Q: The target is a lipid/polyisoprenoid-binding YceI-like domain-containing protein from Flavobacteriaceae.

Target sequence: MGELKYFIDMKTKLSLLILLFVAFAGFSQDKYKLSQDSELTITGTSTLHDWTVTASSMQGTLTYGENIVNIGLQVDASEIKSERGAAMNKKMHEALKAKQHPKIIFKFQNLTNTDGHVINGKLTIAGVEQEVELPSEVSDQDNSYRLKGNYTITLKDFGMEPPTAMFGQIVVGDEVTVNYNLVFVKE

Starting nanobody, numbered sequentially along its chain: EVQLVESGGGLVQPGGSLTLSCAASGFTVGRNTMAWYRQAPGKKRELVATIYDIGITTYMDSVKGRFTISRDNAKNSVYLQMNSLRAEDTAVYYCAKIDPWDFWPEGSPDNYWGQGTLVTVSS

Modelled complex:
Amino acid sequence: MGELKYFIDMKTKLSLLILLFVAFAGFSQDKYKLSQDSELTITGTSTLHDWTVTASSMQGTLTYGENIVNIGLQVDASEIKSERGAAMNKKMHEALKAKQHPKIIFKFQNLTNTDGHVINGKLTIAGVEQEVELPSEVSDQDNSYRLKGNYTITLKDFGMEPPTAMFGQIVVGDEVTVNYNLVFVKE
Amino acid sequence: EVQLVESGGGLVQPGGSLTLSCAASGFTVGRNTMAWYRQAPGKKRELVATIYDIGITTYMDSVKGRFTISRDNAKNSVYLQMNSLRAEDTAVYYCAKIDPWDFWPEGSPDNYWGQGTLVTVSS
């Protein structure tokens, strides 16, 4: 009679400890913020020259539990700039519809790791959302994660028209490559 | 300092020919997009011919086949050969260093202009 009471009481206390441990572990997630060391460039072609533009204003977060459980990235469309000057910037910002759609947004869905890391999510450019699969190098250092890769998009898939100049004699190529090297640092 | 100096304008009869020259200093012609513009009395300045840094040339429709833009990189100069001239070709002609992404006269501050040379085609 007494031993059964102690056994039940010990099982009850042990079950409460396990429930608290599971609840605490279920809320244990590390948050990371996009570092200024990050780089994102877009490269493309035209009938005149190949070109490179740089995203200079971005915000992002990464959440890590047992693995990466969330990534968010926002790029300010009006702060993507060319080395070739203001005229090309204006044309690019018009093509991005930066006035109406000031943010380029990536929303994470999952990470798959069958044959290397693939970051799956939704990319919104110029107000058009597309699903993307981003083969990426994912590396881990003490207080940081680095996500590195490239991805080719077609401008018309996002409802954008390739920019033109000189009465259509200069035309930007419809395919552009996004090159990213994103560093997330633990908060 | 960027400078562009046009020469070769003058009076010519319909069907005649002229060669305009543009001497450039302060930059390399062969590494830039160069153009000829013209402005007739009471009209807006319009693009006539372009030579891109890569050597490709383009022309407005009304001068195609009659005008030829060329350059001499050794002399840092641009030329406009004008053949089969018509009364409507009468204008002040300007040499320009332009940004091809903003080629309008009221465009980029990186565009530079010469003083112009007058071409008169008598009817």

A: Every structure and binding outcome here is a computer prediction, not a measurement.

Q: How does W101V, in the binder's CDR3, fare?

A: It underperforms the starting design, our template, in silico. The tryptophan lies against target A87, T164, A165, I170 and V172. Valine is probably too small to span that patch, and the variant has no reliable predicted pose.

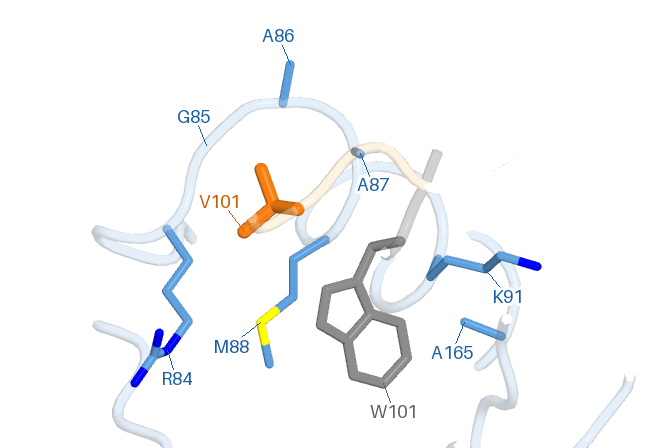
W101V overlaid near target A87, M88 and A165, with the old side chain gray, the new one orange and target residues blue. Only one of the repeated predictions is pictured each time, with dashes for its possible hydrogen bonds; the text goes by what most predictions agree on, which may be fewer bonds.

Q: What about D99N, in the same loop?

A: This variant also underperforms. The aspartate only grazes target A87, yet with neutral asparagine the binder's placement becomes uncertain. The contacts don't explain why.

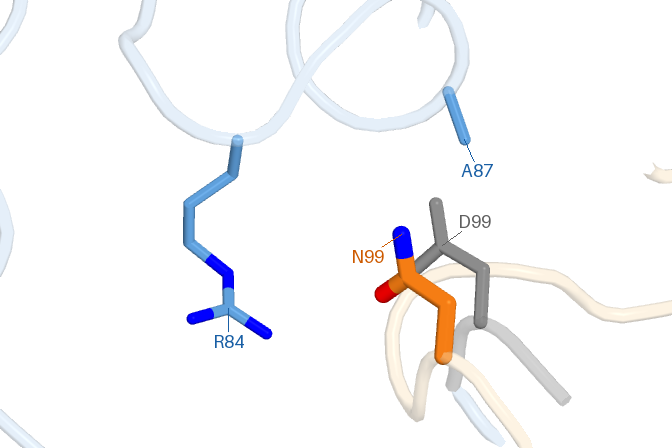
D99N beside target R84 and A87.

Q: And I98W, next door?

A: It underperforms the template. Isoleucine rests on target M166, whereas tryptophan yields no dependable pose. Its bulky rings may crowd the methionine.

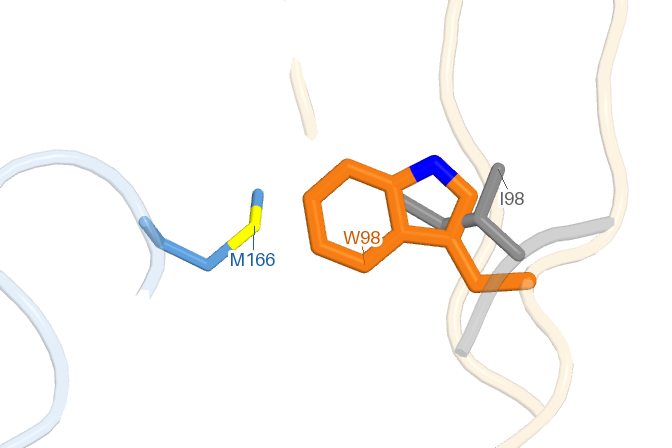
An overlay of I98W with target M166.

Q: What happens with P100I in CDR3?

A: The template outperforms it in silico. Proline touches target M166 and I170, and the variant cannot be placed with confidence. Isoleucine is also nonpolar, so proline's compact shape or its restraint on the backbone may be what matters.

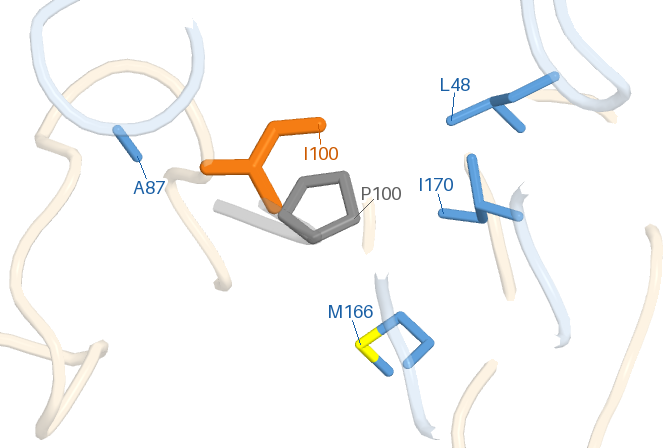
P100I overlaid among target L48, M166 and I170.

Q: How does D53S, in CDR2, compare?

A: It underperforms. Aspartate makes a hydrogen bond to target H49. Serine, shorter and uncharged, may be unable to keep that bond, though the pose is too uncertain to tell.

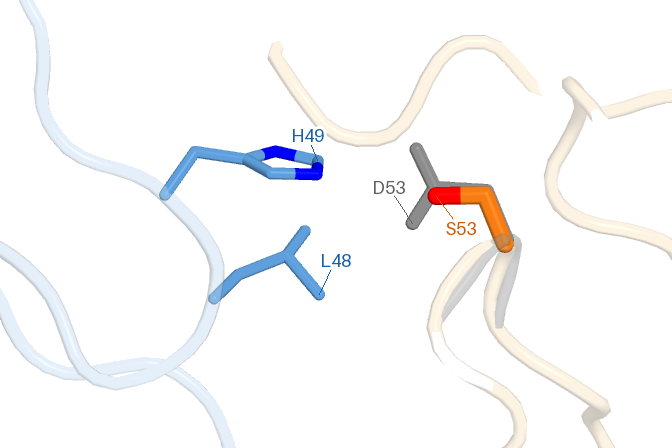
An overlay of D53S near target L48 and H49.

Q: Back in CDR3, what does W101S do?

A: Serine underperforms in silico and leaves no trustworthy pose. A small polar group likely cannot replace tryptophan's broad contact with target residues such as A87, I170 and V172.

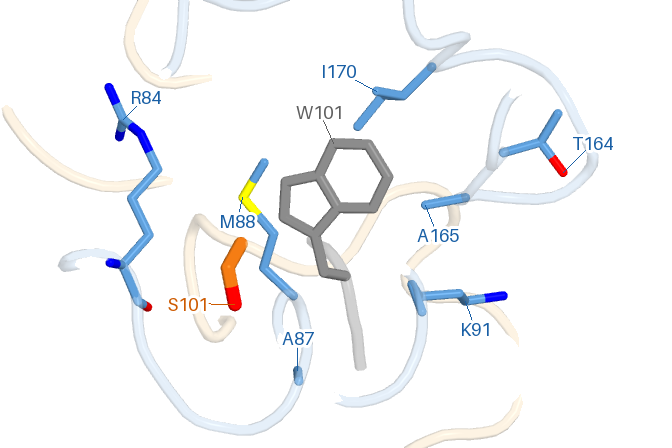
W101S overlaid near target A87, T164, A165 and I170.

Q: And Y52S in CDR2?

A: That change underperforms too. Tyrosine nestles against target L48, M166 and I170 and hydrogen-bonds to Q169. Serine keeps a hydroxyl but lacks the ring and its reach, which may be why no clear pose emerges.

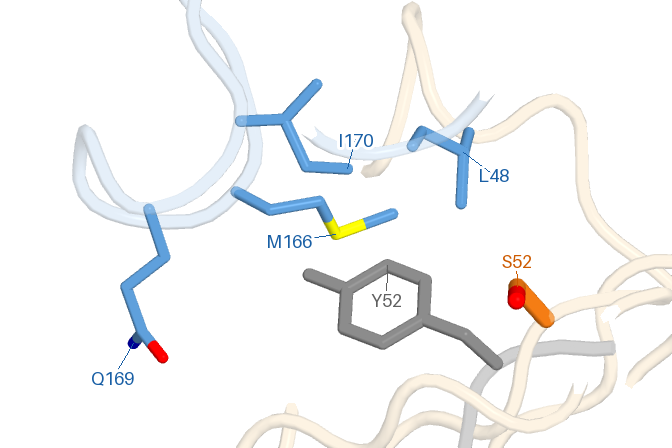
Y52S with target L48, M166, Q169 and I170.

Q: What comes of I54L, also in CDR2?

A: The template outperforms it. Isoleucine leans on target L48, while the leucine variant has no convincing placement. The two are equal in size, so the position of the branch may matter.

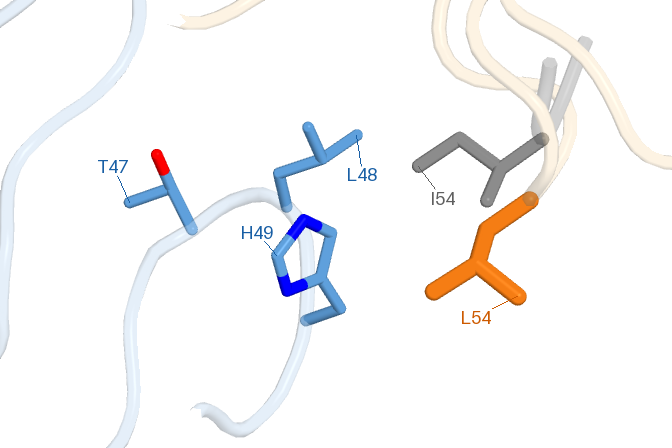
I54L beside target T47, L48 and H49.

Q: How about W101F in CDR3?

A: It underperforms in silico, again without a reliable pose. Phenylalanine is aromatic but smaller. Taken with valine and serine, this suggests that the target patch around A87, A165 and I170 favors tryptophan's full double ring.

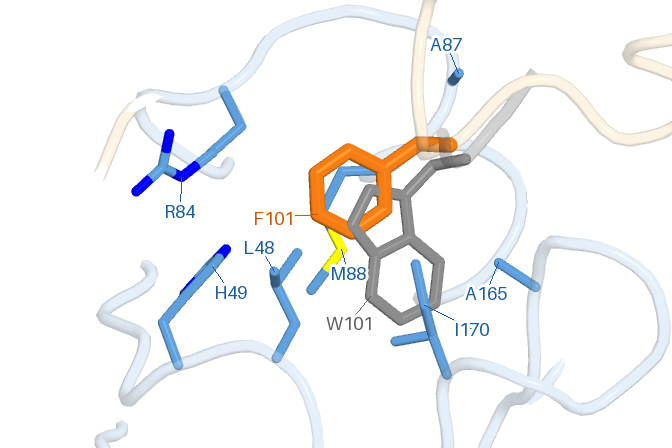
W101F among target A87, M88, A165 and I170.

Q: What does T58G do in CDR2?

A: It outperforms the template by a wide margin in silico and becomes the new template. Threonine touches and hydrogen-bonds to target Q169, which glycine only brushes. Lost contacts alone don't explain a gain; removing the side chain may relieve crowding or let the backbone settle more comfortably.

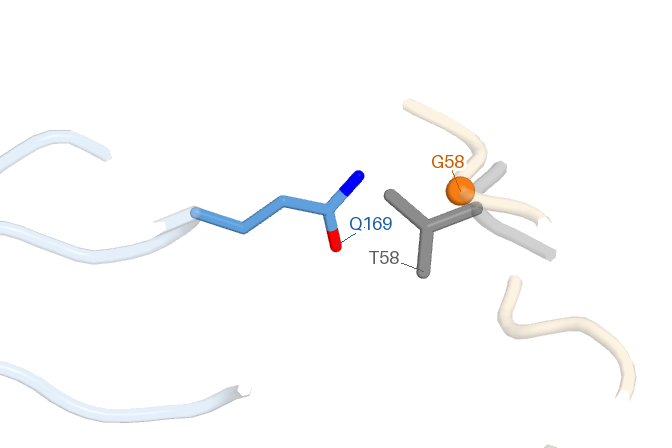
T58G next to target Q169.

Q: With T58G in place, how does the binder's Y52F fare?

A: It underperforms heavily. Phenylalanine still meets target L48, M166 and I170, but loses tyrosine's contact and hydrogen bond with Q169. Binder P100 also trades target M166 for I170. As only the hydroxyl is removed, its bond to Q169 appears important.

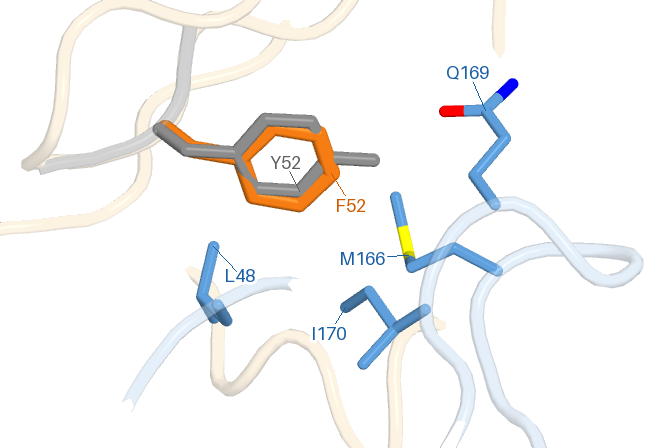
Y52F among target L48, M166, Q169 and I170.

Q: And I54T in CDR2?

A: The template far outperforms it. Threonine keeps the contact with target L48 and adds H49, while binder P100 leaves target L48 and gains I170. Threonine branches like isoleucine but is smaller and polar. Alongside the leucine result, this suggests that both shape and nonpolar character count.

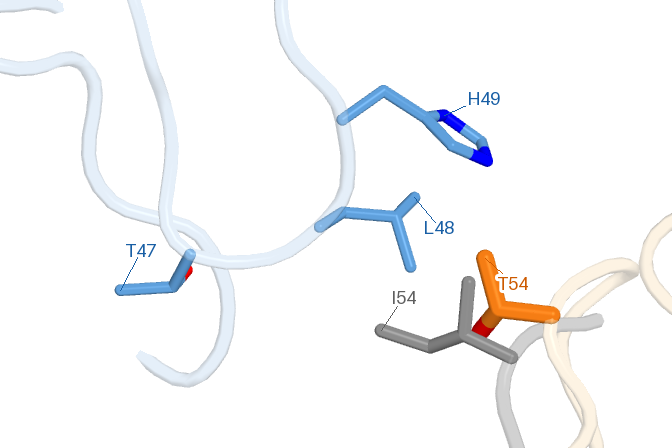
I54T near target T47, L48 and H49.

Q: What about its neighbor, with D53R?

A: This variant underperforms by a large margin in silico. Aspartate's hydrogen bond to target H49 gives way to a complex with no dependable arrangement. Since neither serine nor long, positive arginine substitutes, a short acidic group seems to suit that histidine.

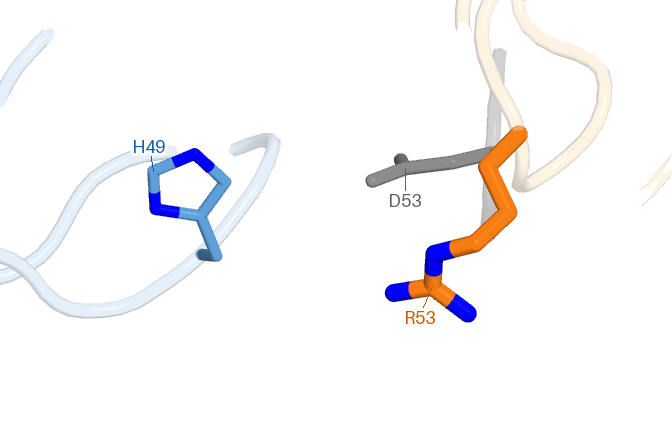
D53R with target H49.

Q: How does F103D, in CDR3, turn out?

A: It outperforms the template in silico and is carried forward with T58G. Phenylalanine lies against target M166 and F167; aspartate instead forms a salt bridge with K91 on a target helix. That charge pairing plausibly helps, and the nonpolar pair still has partners, as binder framework residues L47 and M60 pick up M166 and F167, respectively. Binder P100 also gains target I170, while binder W101 and W104 lose target T164 and F167, respectively.

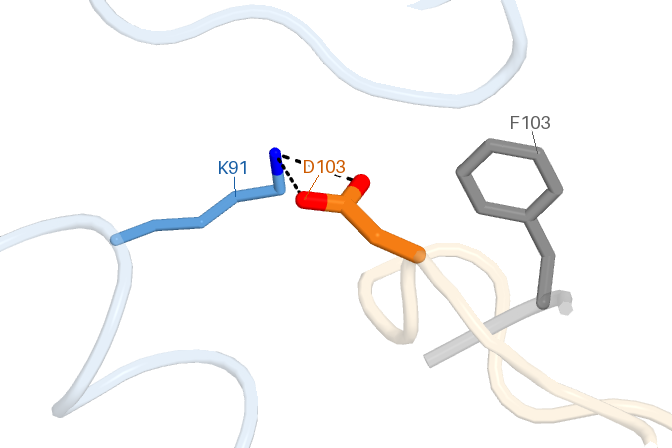
An overlay of F103D beside target K91.

Q: On that template, what does P100M do in CDR3?

A: It underperforms sharply. Proline contacts target L48, M166 and I170; methionine keeps L48 and I170 but exchanges M166 for H49. As with isoleucine, a nonpolar chain seems a poor stand-in for the rigid ring.

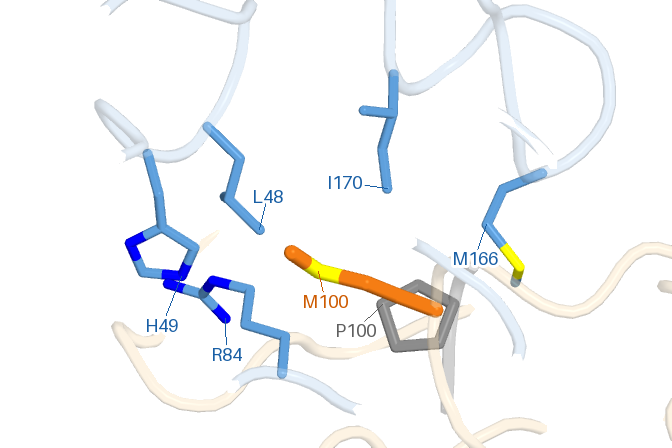
P100M among target L48, H49, M166 and I170.

Q: And I98T, in the same loop?

A: Threonine underperforms in silico. Isoleucine's contact with target M166 disappears, and no stable one replaces it. The binder shifts, with its L47 losing target M166 and F167 and its Y52 losing M166. Given the tryptophan result, a medium-sized nonpolar side chain appears to fit best.

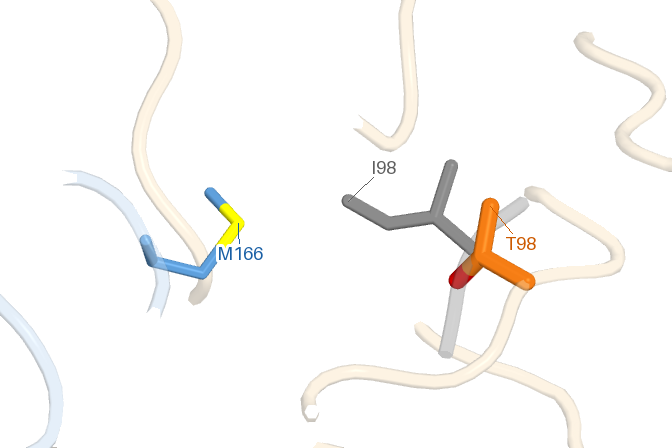
I98T next to target M166.

Q: What is the result of T50V in CDR2?

A: It underperforms the template. Both side chains touch target M166, but binder M60 loses target F167. Valine replaces a hydroxyl with a methyl, which may subtly alter how the binder sits; the local contact offers no explanation.

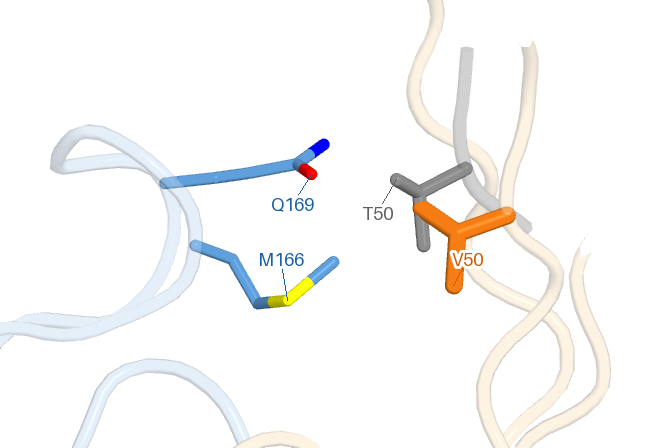
T50V near target M166 and Q169.

Q: Which design ranks highest overall?

A: The one carrying T58G and F103D. It far outperforms the start in silico, and its interface is predicted with moderate confidence.

Its sequence: EVQLVESGGGLVQPGGSLTLSCAASGFTVGRNTMAWYRQAPGKKRELVATIYDIGITGYMDSVKGRFTISRDNAKNSVYLQMNSLRAEDTAVYYCAKIDPWDDWPEGSPDNYWGQGTLVTVSS

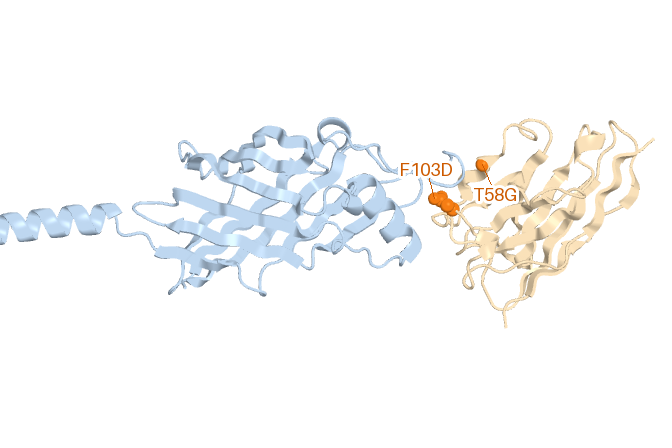
The whole final complex, with the target pale blue, the binder pale orange and side chains that differ from the start as orange spheres.

Q: What does this target want from a binder?

A: The predictions favor close nonpolar cover of the target's loop residues L48, M166, F167 and I170. On the binder, that means isoleucine at 54 against L48, isoleucine at 98 and threonine at 50 against M166, and proline at 100 across L48, M166 and I170, with framework L47 and M60 covering F167. Tryptophan is favored at binder position 101, where it reaches from the target's helical A87 and M88 to its loop residues S46, A165, I170 and V172.

Around that core, the favored polar pairs are binder Y52 with target Q169, binder D53 with target H49, and binder D103 with target K91. Glycine is preferred to threonine at binder position 58, even at the cost of a hydrogen bond.

The predictions disfavor shrinking the binder's W101, replacing its P100, stripping the ring or hydroxyl from Y52, removing the acid at 53, or making 98 bulky or polar. Even conservative changes such as I54L and T50V underperform in silico, so similar chemistry alone is no assurance of a fit.